A tryptophan on a strand of phage repressor protein C offers a broad aromatic face to a binder. It lies beside a run of target backbone that an 83-residue minibinder pairs with, strand to strand. Every structure and change in binding described here is computed, not measured.

Target sequence: MMFSILNMEFSDRVKARMKELKISAVELAASVGVSKGAVSHWTSGSNLATGQKLVALAKALRCNENWLMTGKGTPDQEHADPSFDSDYALINQLSAKGSSGNGYINDHIEVVGGLAFKRDWLRRMGLKPEKLCVAYNHGESNWPTLTDGDVVLIDISSKSPTSGSMFAMHDADQEVIFKRLIREISGGWIIRSDNQDKTRYPDMPISAEGMRGVDIIGKIVWRGGAM

Starting binder: MITGRAYRQEDADVVEFRVPAEDPDGRIWNVRWTTPGVDPDDEADLESAARAAAALTRRYLRERGSDYVVPAETRFRLDDLPR

Structure prediction before any mutation:
């Protein structure tokens, strides 16, 4: 693709933002700390803003520097959406086999961006966003508790087994699996798939010592429906 | 147009936002965001969440060096609930 800035030049982007914000050349010059002549060169296309002047110009035009210079990306400022920072936390996905999928559906691309939890909701649940991750359930081993495509929220700060709770863990092949842990009177544990078809999904008893060797990722604290 | 689907649950309702981005050749990327705790019966909550989803999508595309553009104006529609 020829670098034509989507049919716009630097000067065109400057003029478009000035019109949008109703900023005159005199006002822009004052805001950036340059002469009116310098602004004239920018709007005519006879000169480009570089260095600290580019930074100041982008700030004065309330837009992203990279977009202003190149046309790539979005005109919005890079860090300037207060509702994202104040209201929502993007929770990181586990990088192992709980992958999100991309694909084509006819004439377009479908992408799973992620999960963004309301910070107010997380606070009410006593959860810290930096201690959370998400993963997707595949298959039926925990049906009906988890169905295929369900998402689970994992608290990685909670690694001590608790009887009756479901945990994310790595199996021997380093795949992420979800199992319920049940403490036995003997001091051992049962690692349980919630599906009652025990021929396909048998309980796995393990000693207390064996449980200490299990690679627990964290406690499952929430599930969401199919995507 | 940003669209949404709501899934009602006992613990917290979930809204899935689908944010379209278009490249100069007309190809569409639809980026999906799941937002637990958004009230699907509260129009202001939905509009706030939709703006957040648009912002997340712009960040997502920027981080990947994509030429795709999410329009500055945000219009939102809640689709029918899945069963």
């Amino acid at each position: 693709m020829m670098f034509s800035i989507l049919n716009m030049e630097f000067s065109d982007r400057v003029k478009a933002r000035m019109k949008e914000l109703k900023i005159s050349a005199v006002e822009l010059a004052a805001s950036v700390g340059v002469s009116k002549g310098a602004v004239s060169h920018w709007t005519s296309g006879s000169n480009l803003a570089t260095g600290q002047k580019l930074v100041a110009l982008a700030k004065a035009l309330r837009c992203n520097e990279n977009w202003l210079m190149t046309g790539k990306g979005t005109p919005d400022q890079e860090h300037a959406d207060p509702s994202f920072d104040s209201d929502y936390a993007l929770i990181n996905q586990l990088s192992a086999k709980g992958s999100s999928g991309n694909g084509y559906i006819n004439d377009h691309i479908e992408v799973v961006g992620g999960l963004a939890f309301k910070r107010d909701w997380l606070r009410r649940m006593g959860l810290k966003p930096e201690k959370l991750c998400v993963a997707y359930n595949h298959g039926e081993s925990n049906w009906p508790t988890l169905t295929d495509g369900d998402v689970v929220l994992i608290d990685i700060s909670s690694k001590s087994p608790t009887s009756g709770s479901m945990f994310a863990m790595h199996d021997a092949d380093q795949e992420v699996i979800f199992k319920r842990l049940i403490r036995e009177i003997s001091g051992g544990w049962i690692i349980r798939s919630d599906n009652q078809d025990k021929t396909r999904y048998p309980d796995m008893p393990i000693s207390a010592e064996g449980m200490r060797g299990v690679d627990i990722i964290g406690k499952i604290v929430w599930r969401g429906g199919a995507m | 147009m940003i669209t949404g689907r709501a899934y009602r649950q006992e613990d917290a309702d979930v809204v899935e936002f689908r944010v379209p981005a278009e490249d100069p050749d007309g190809r569409i990327w639809n980026v999906r965001w799941t937002t637990p705790g958004v009230d699907p019966d509260d129009e202001a909550d939905l509009e706030s969440a939709a703006r957040a989803a648009a912002a997340l999508t712009r960040r997502y595309l920027r981080e990947r060096g994509s030429d795709y553009v999410v329009p500055a104006e945000t219009r939102f529609r809640l689709d029918d609930l899945p069963r």

The binder's third strand runs along target Ile109 to Ala116, its helix covers target Tyr88 and Leu90, and its Val14 and Pro36 meet that tryptophan, Trp222. Each round makes a mutation in the incumbent, the best design so far.

## Round 1: Ala54

If A54I is made, the binder is predicted to bind the target worse. Binder Ala54, in the helix, has no lasting target contact, and the variant cannot be placed reliably. Contacts do not explain the loss, though a branched side chain may disturb the helix. The starting design remains the incumbent.

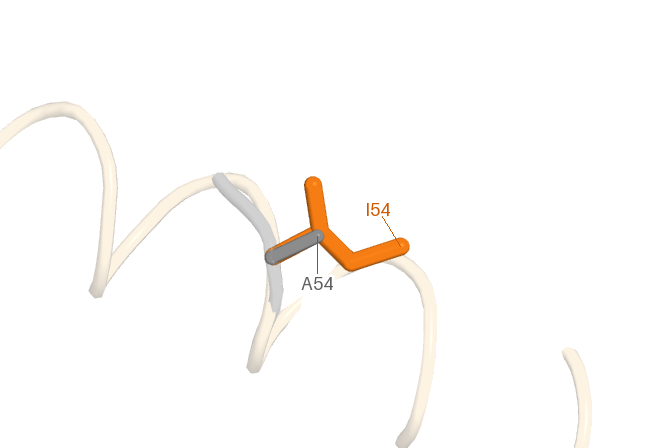
A54I is overlaid on the earlier pose, with the old side chain gray and the new orange; target residues, otherwise blue, are too distant to appear. Throughout, dashed lines are the polar contacts of just the one model drawn; a bond that most other predictions lack is treated as absent in the text.

## Round 2: Asp67

According to the prediction, D67F makes the binder better at holding the target. Asp67 sits in a binder loop without a steady partner on the target, whereas phenylalanine rests against target Asn66. Binder Ala52 also gains contact with target Phe84. The added buried surface probably helps, and D67F is carried forward.

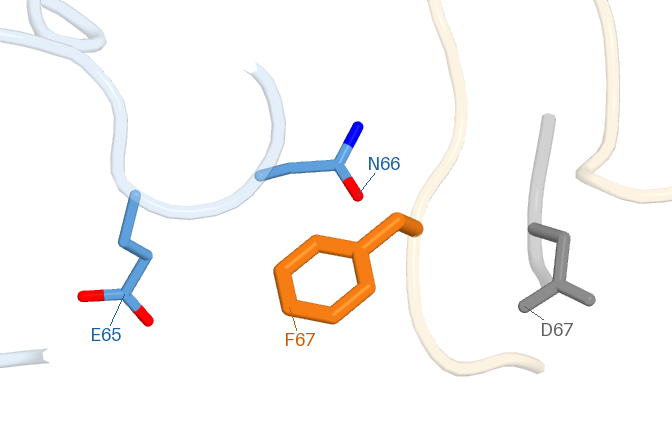
D67F is shown near target Glu65 and Asn66, with the old binder overlaid on the new pose.

## Round 3: Thr35

Introduce T35L and what you get is a predicted improvement in binding. Thr35, on the binder's third strand, only grazes target Ala116, while leucine reaches target Tyr88, whose ring plausibly suits a longer, nonpolar neighbor. Target Lys118 gains a hydrogen bond from the backbone of binder Gly37 and loses contact with binder Val38. T35L is kept.

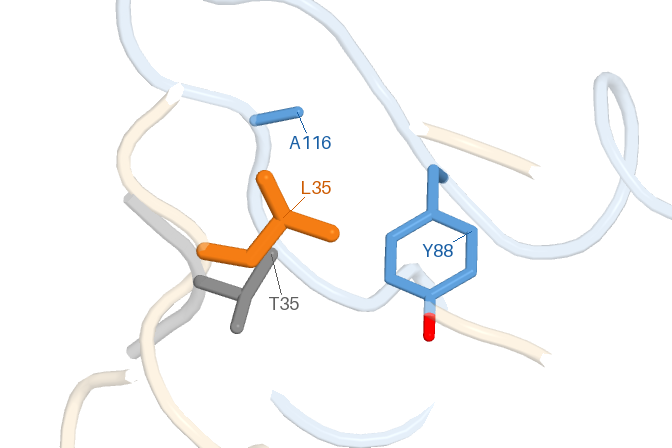
T35L is shown with target Tyr88 and Ala116.

## Round 4: Pro36

With P36K, the binder is expected to bind worse. Pro36, on the binder's third strand, lies against target Phe117 and Trp222. Lysine keeps these partners, reaches target Trp121 and forms backbone hydrogen bonds with target Ala116 and Lys118. Placing a charge among aromatic rings may cost more than those bonds repay. The incumbent stands.

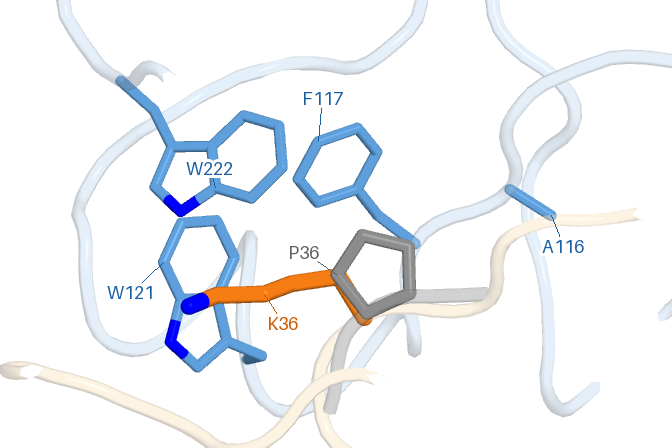
P36K is shown with target Ala116, Phe117, Trp121 and Trp222.

## Round 5: Pro36

The prediction is that P36F makes the binder no better or worse at holding the target. Phenylalanine retains proline's partners, makes the same backbone bonds as lysine and adds target Leu115 and Val151. Binder Ala12 settles against target Trp121, but binder Gly37 loses its bond to target Lys118. Accommodating the bulky ring may offset the gains, and the incumbent is unchanged.

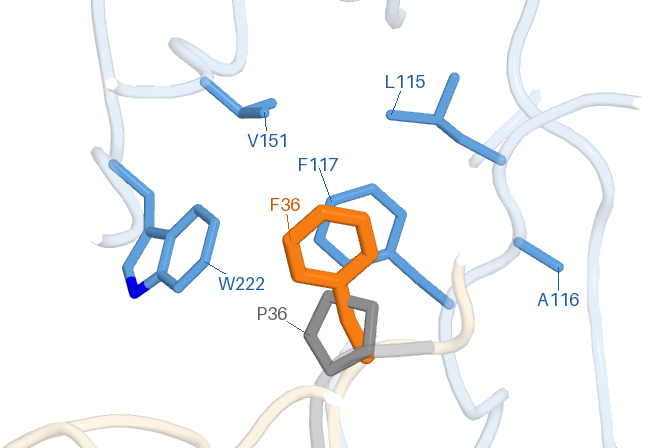
P36F is shown with target Leu115, Ala116, Phe117, Val151 and Trp222.

## Round 6: Trp33

Introduce W33S and the result is a steep decline in predicted binding. Binder Trp33 spreads from the third strand over target Leu90, Gly113 and Gly114. Glycines leave their backbone accessible to a flat ring, and serine is probably too small to cover this surface. The variant has no dependable modelled position, so Trp33 stays.

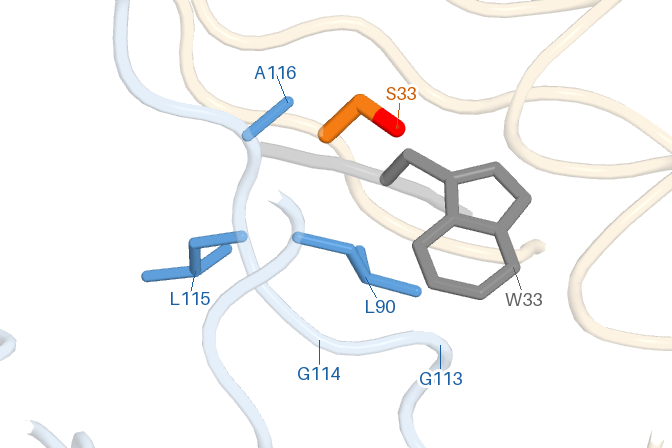
W33S is shown with target Leu90 and Gly113 through Ala116.

## Round 7: Ile28

If I28L is made, the binder is predicted to bind equally well. At this third-strand position, either isomer touches target His108 and pairs its backbone with target Ile109. Where the side chain branches seems to matter little, and the incumbent keeps Ile28.

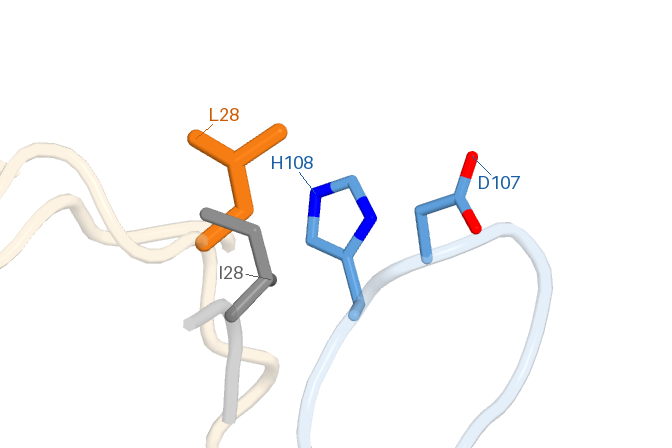
I28L is shown with target Asp107 and His108.

## Round 8: Ala12

According to the prediction, A12P makes the binder far worse at holding the target. Ala12, in a binder loop, only brushes target Trp121 and Trp222, and the proline variant finds no convincing placement. Such light contacts hardly explain the loss; proline's constrained backbone may distort the loop. The mutation is dropped.

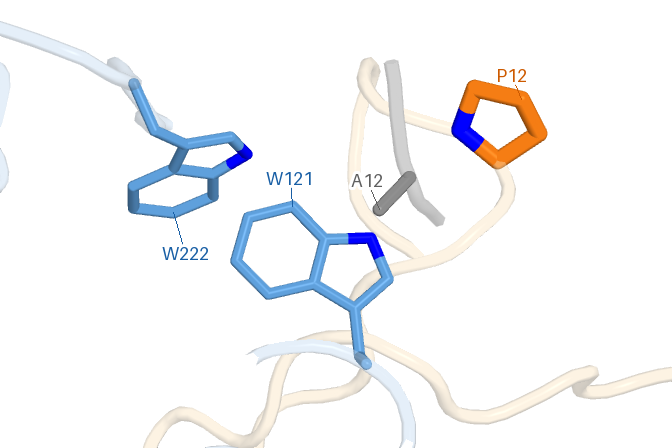
A12P is overlaid on the earlier pose beside target Trp121 and Trp222.

## Round 9: Leu56

Introduce L56F and you get no appreciable shift in computed binding. On the binder's helix, Leu56 meets target Leu90, whereas phenylalanine meets target Tyr88 and Ala116. The binder moves, bringing its Leu35 against target Ala116 and its Arg51 against target Phe84. This looks like an even trade of packing, and Leu56 is retained.

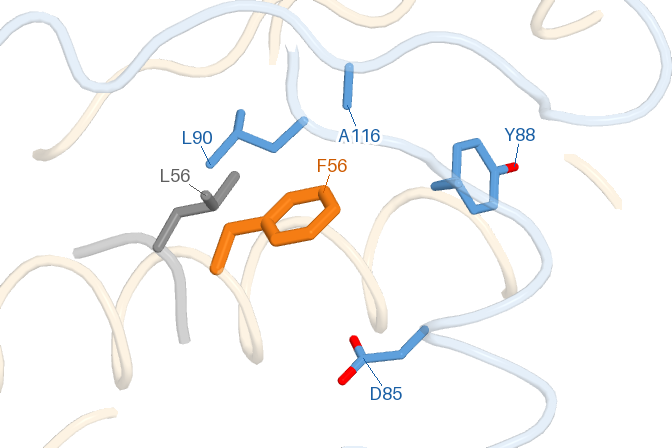
L56F is shown with target Asp85, Tyr88, Leu90 and Ala116.

## Round 10: Trp33

If W33H is made, the binder is expected to bind far worse. Binder Trp33 covers target Leu90, Gly113 and Gly114, but with histidine the arrangement of the complex becomes uncertain. Together with the serine result, this suggests that the patch needs a large hydrophobic surface, which a smaller, polar ring cannot supply. The incumbent holds.

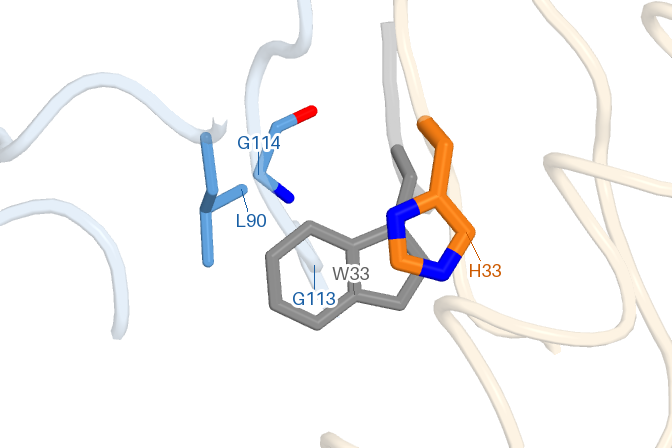
W33H is shown with target Leu90, Gly113 and Gly114.

## Round 11: Val31

As modelled, V31L leaves the binder's hold on the target about the same. Binder Val31, on the third strand, skims target Val111 and Gly113. Leucine sits more fully against Val111 and the pose adjusts, apparently without net benefit. Val31 remains.

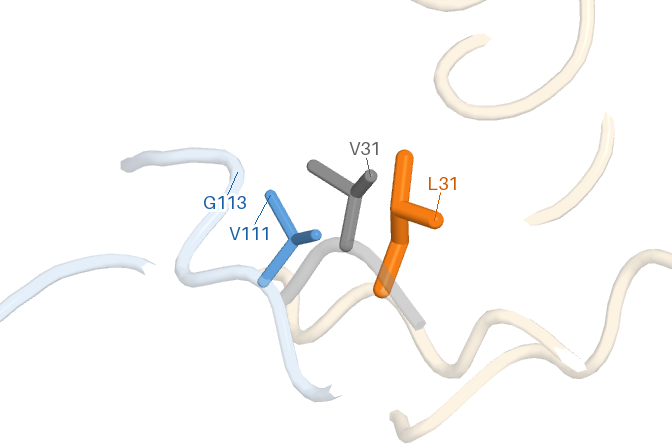
V31L is shown with target Val111 and Gly113.

## Round 12: Leu35

Introduce L35M and predicted binding hardly moves. Binder Leu35 leans on target Tyr88, and methionine does likewise while also reaching target Ala116. Either long, nonpolar side chain seems to serve here better than the original threonine. The incumbent keeps leucine.

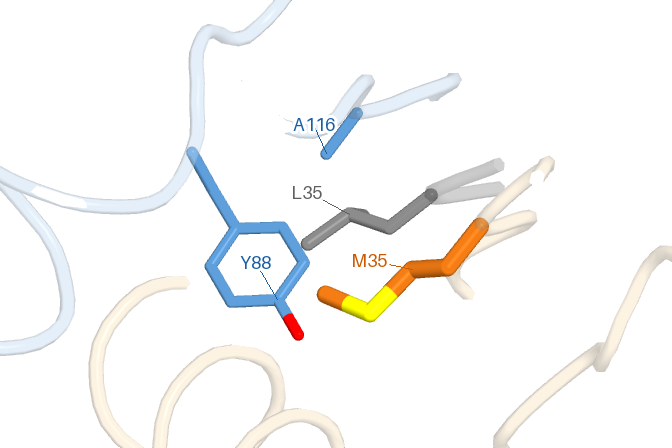
L35M is shown with target Tyr88 and Ala116.

## Round 13: Pro36

If P36V is made, the binder is predicted to bind better. Valine preserves proline's contacts with target Phe117 and Trp222 and adds backbone hydrogen bonds to target Ala116 and Lys118. As the pose changes, target Trp121 gains a bond to the backbone of binder Asp11 and contact with binder Ala12. Binder Val14 reaches target Met227, while binder Gly37 loses its bond to Lys118.

Lysine, phenylalanine and valine all supply the backbone NH that proline lacks, so extended pairing alone cannot explain the gain. Valine probably succeeds because it is also compact, uncharged and well suited to a strand. P36V joins the incumbent.

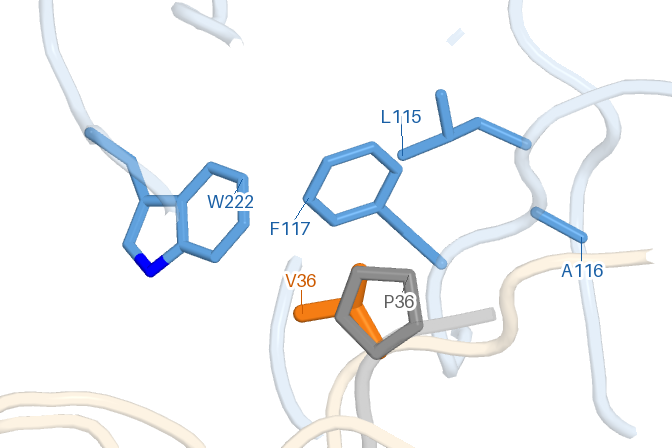
P36V is shown with target Leu115, Ala116, Phe117 and Trp222.

## Round 14: Val38

According to the prediction, V38M strengthens the binder's hold. Both residues contact target Tyr88 from a binder loop, but with methionine the binder repositions and its helix residue Ala49 also meets that ring. The longer, flexible side chain may allow a snugger fit around the tyrosine. V38M is carried forward.

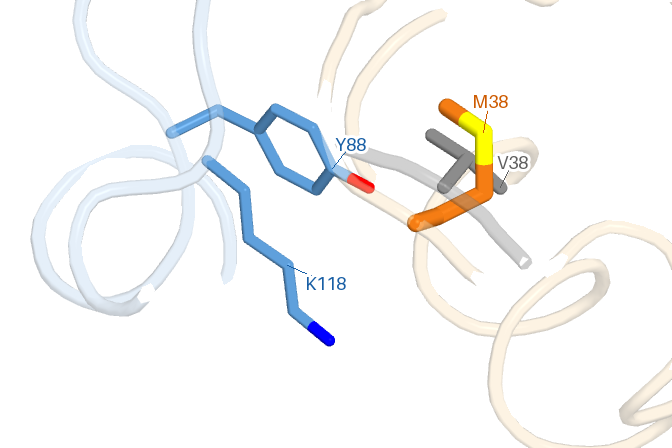
V38M is shown with target Tyr88 and Lys118.

## Round 15: Asn30

Introduce N30Y and what you get is essentially no shift in predicted binding. Binder Asn30, on the third strand, lies against target Glu110 and hydrogen-bonds to it. Tyrosine gives up these contacts in a shifted pose but keeps the backbone bonds to target Ile109 and Val111, which may matter more. The mutation is not adopted.

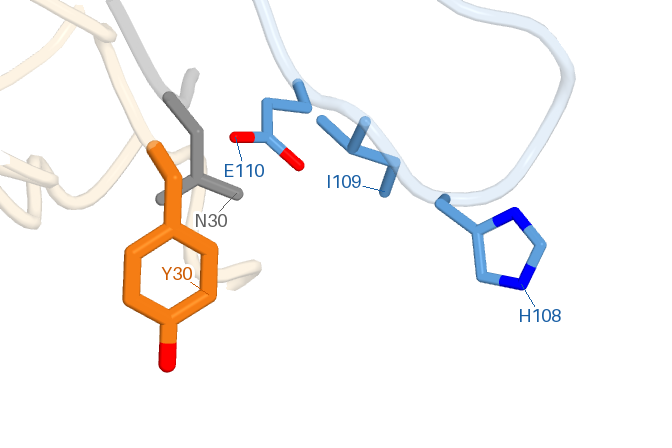
N30Y is shown with target His108, Ile109 and Glu110.

## What the target wants

The best design combines D67F, T35L, P36V and V38M. It is predicted to bind far better than the start, with a confidently modelled interface.

Final binder: MITGRAYRQEDADVVEFRVPAEDPDGRIWNVRWTLVGMDPDDEADLESAARAAAALTRRYLRERGSFYVVPAETRFRLDDLPR

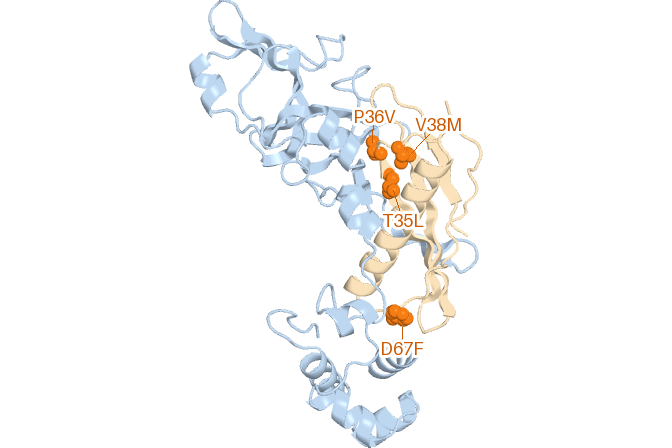
The final complex shows the target in pale blue and the binder in pale orange, with side chains that differ from the start as orange spheres.

The predictions favor a binder strand paired with the target backbone from Ile109 to Lys118. On that strand, they favor tryptophan at 33 over target Leu90 and the glycines, leucine or methionine at 35 against target Tyr88, and compact valine at 36 against target Phe117 and Trp222. In the binder's loops, methionine at 38 beside target Tyr88 and phenylalanine at 67 beside target Asn66 improve predicted binding. Salt bridges from binder Arg18 and Arg32 to target Glu110, and from binder Asp45 to target Lys118, accompany this packing, though their contribution is untested.

Binder positions 28, 30, 31 and 56 tolerate the substitutions tried without benefiting. The predictions disfavor a smaller, polar residue at 33, lysine at 36, proline at 12 and isoleucine at 54. Extra contacts do not guarantee better predicted binding, so each side chain should match the size and polarity of the surface it meets.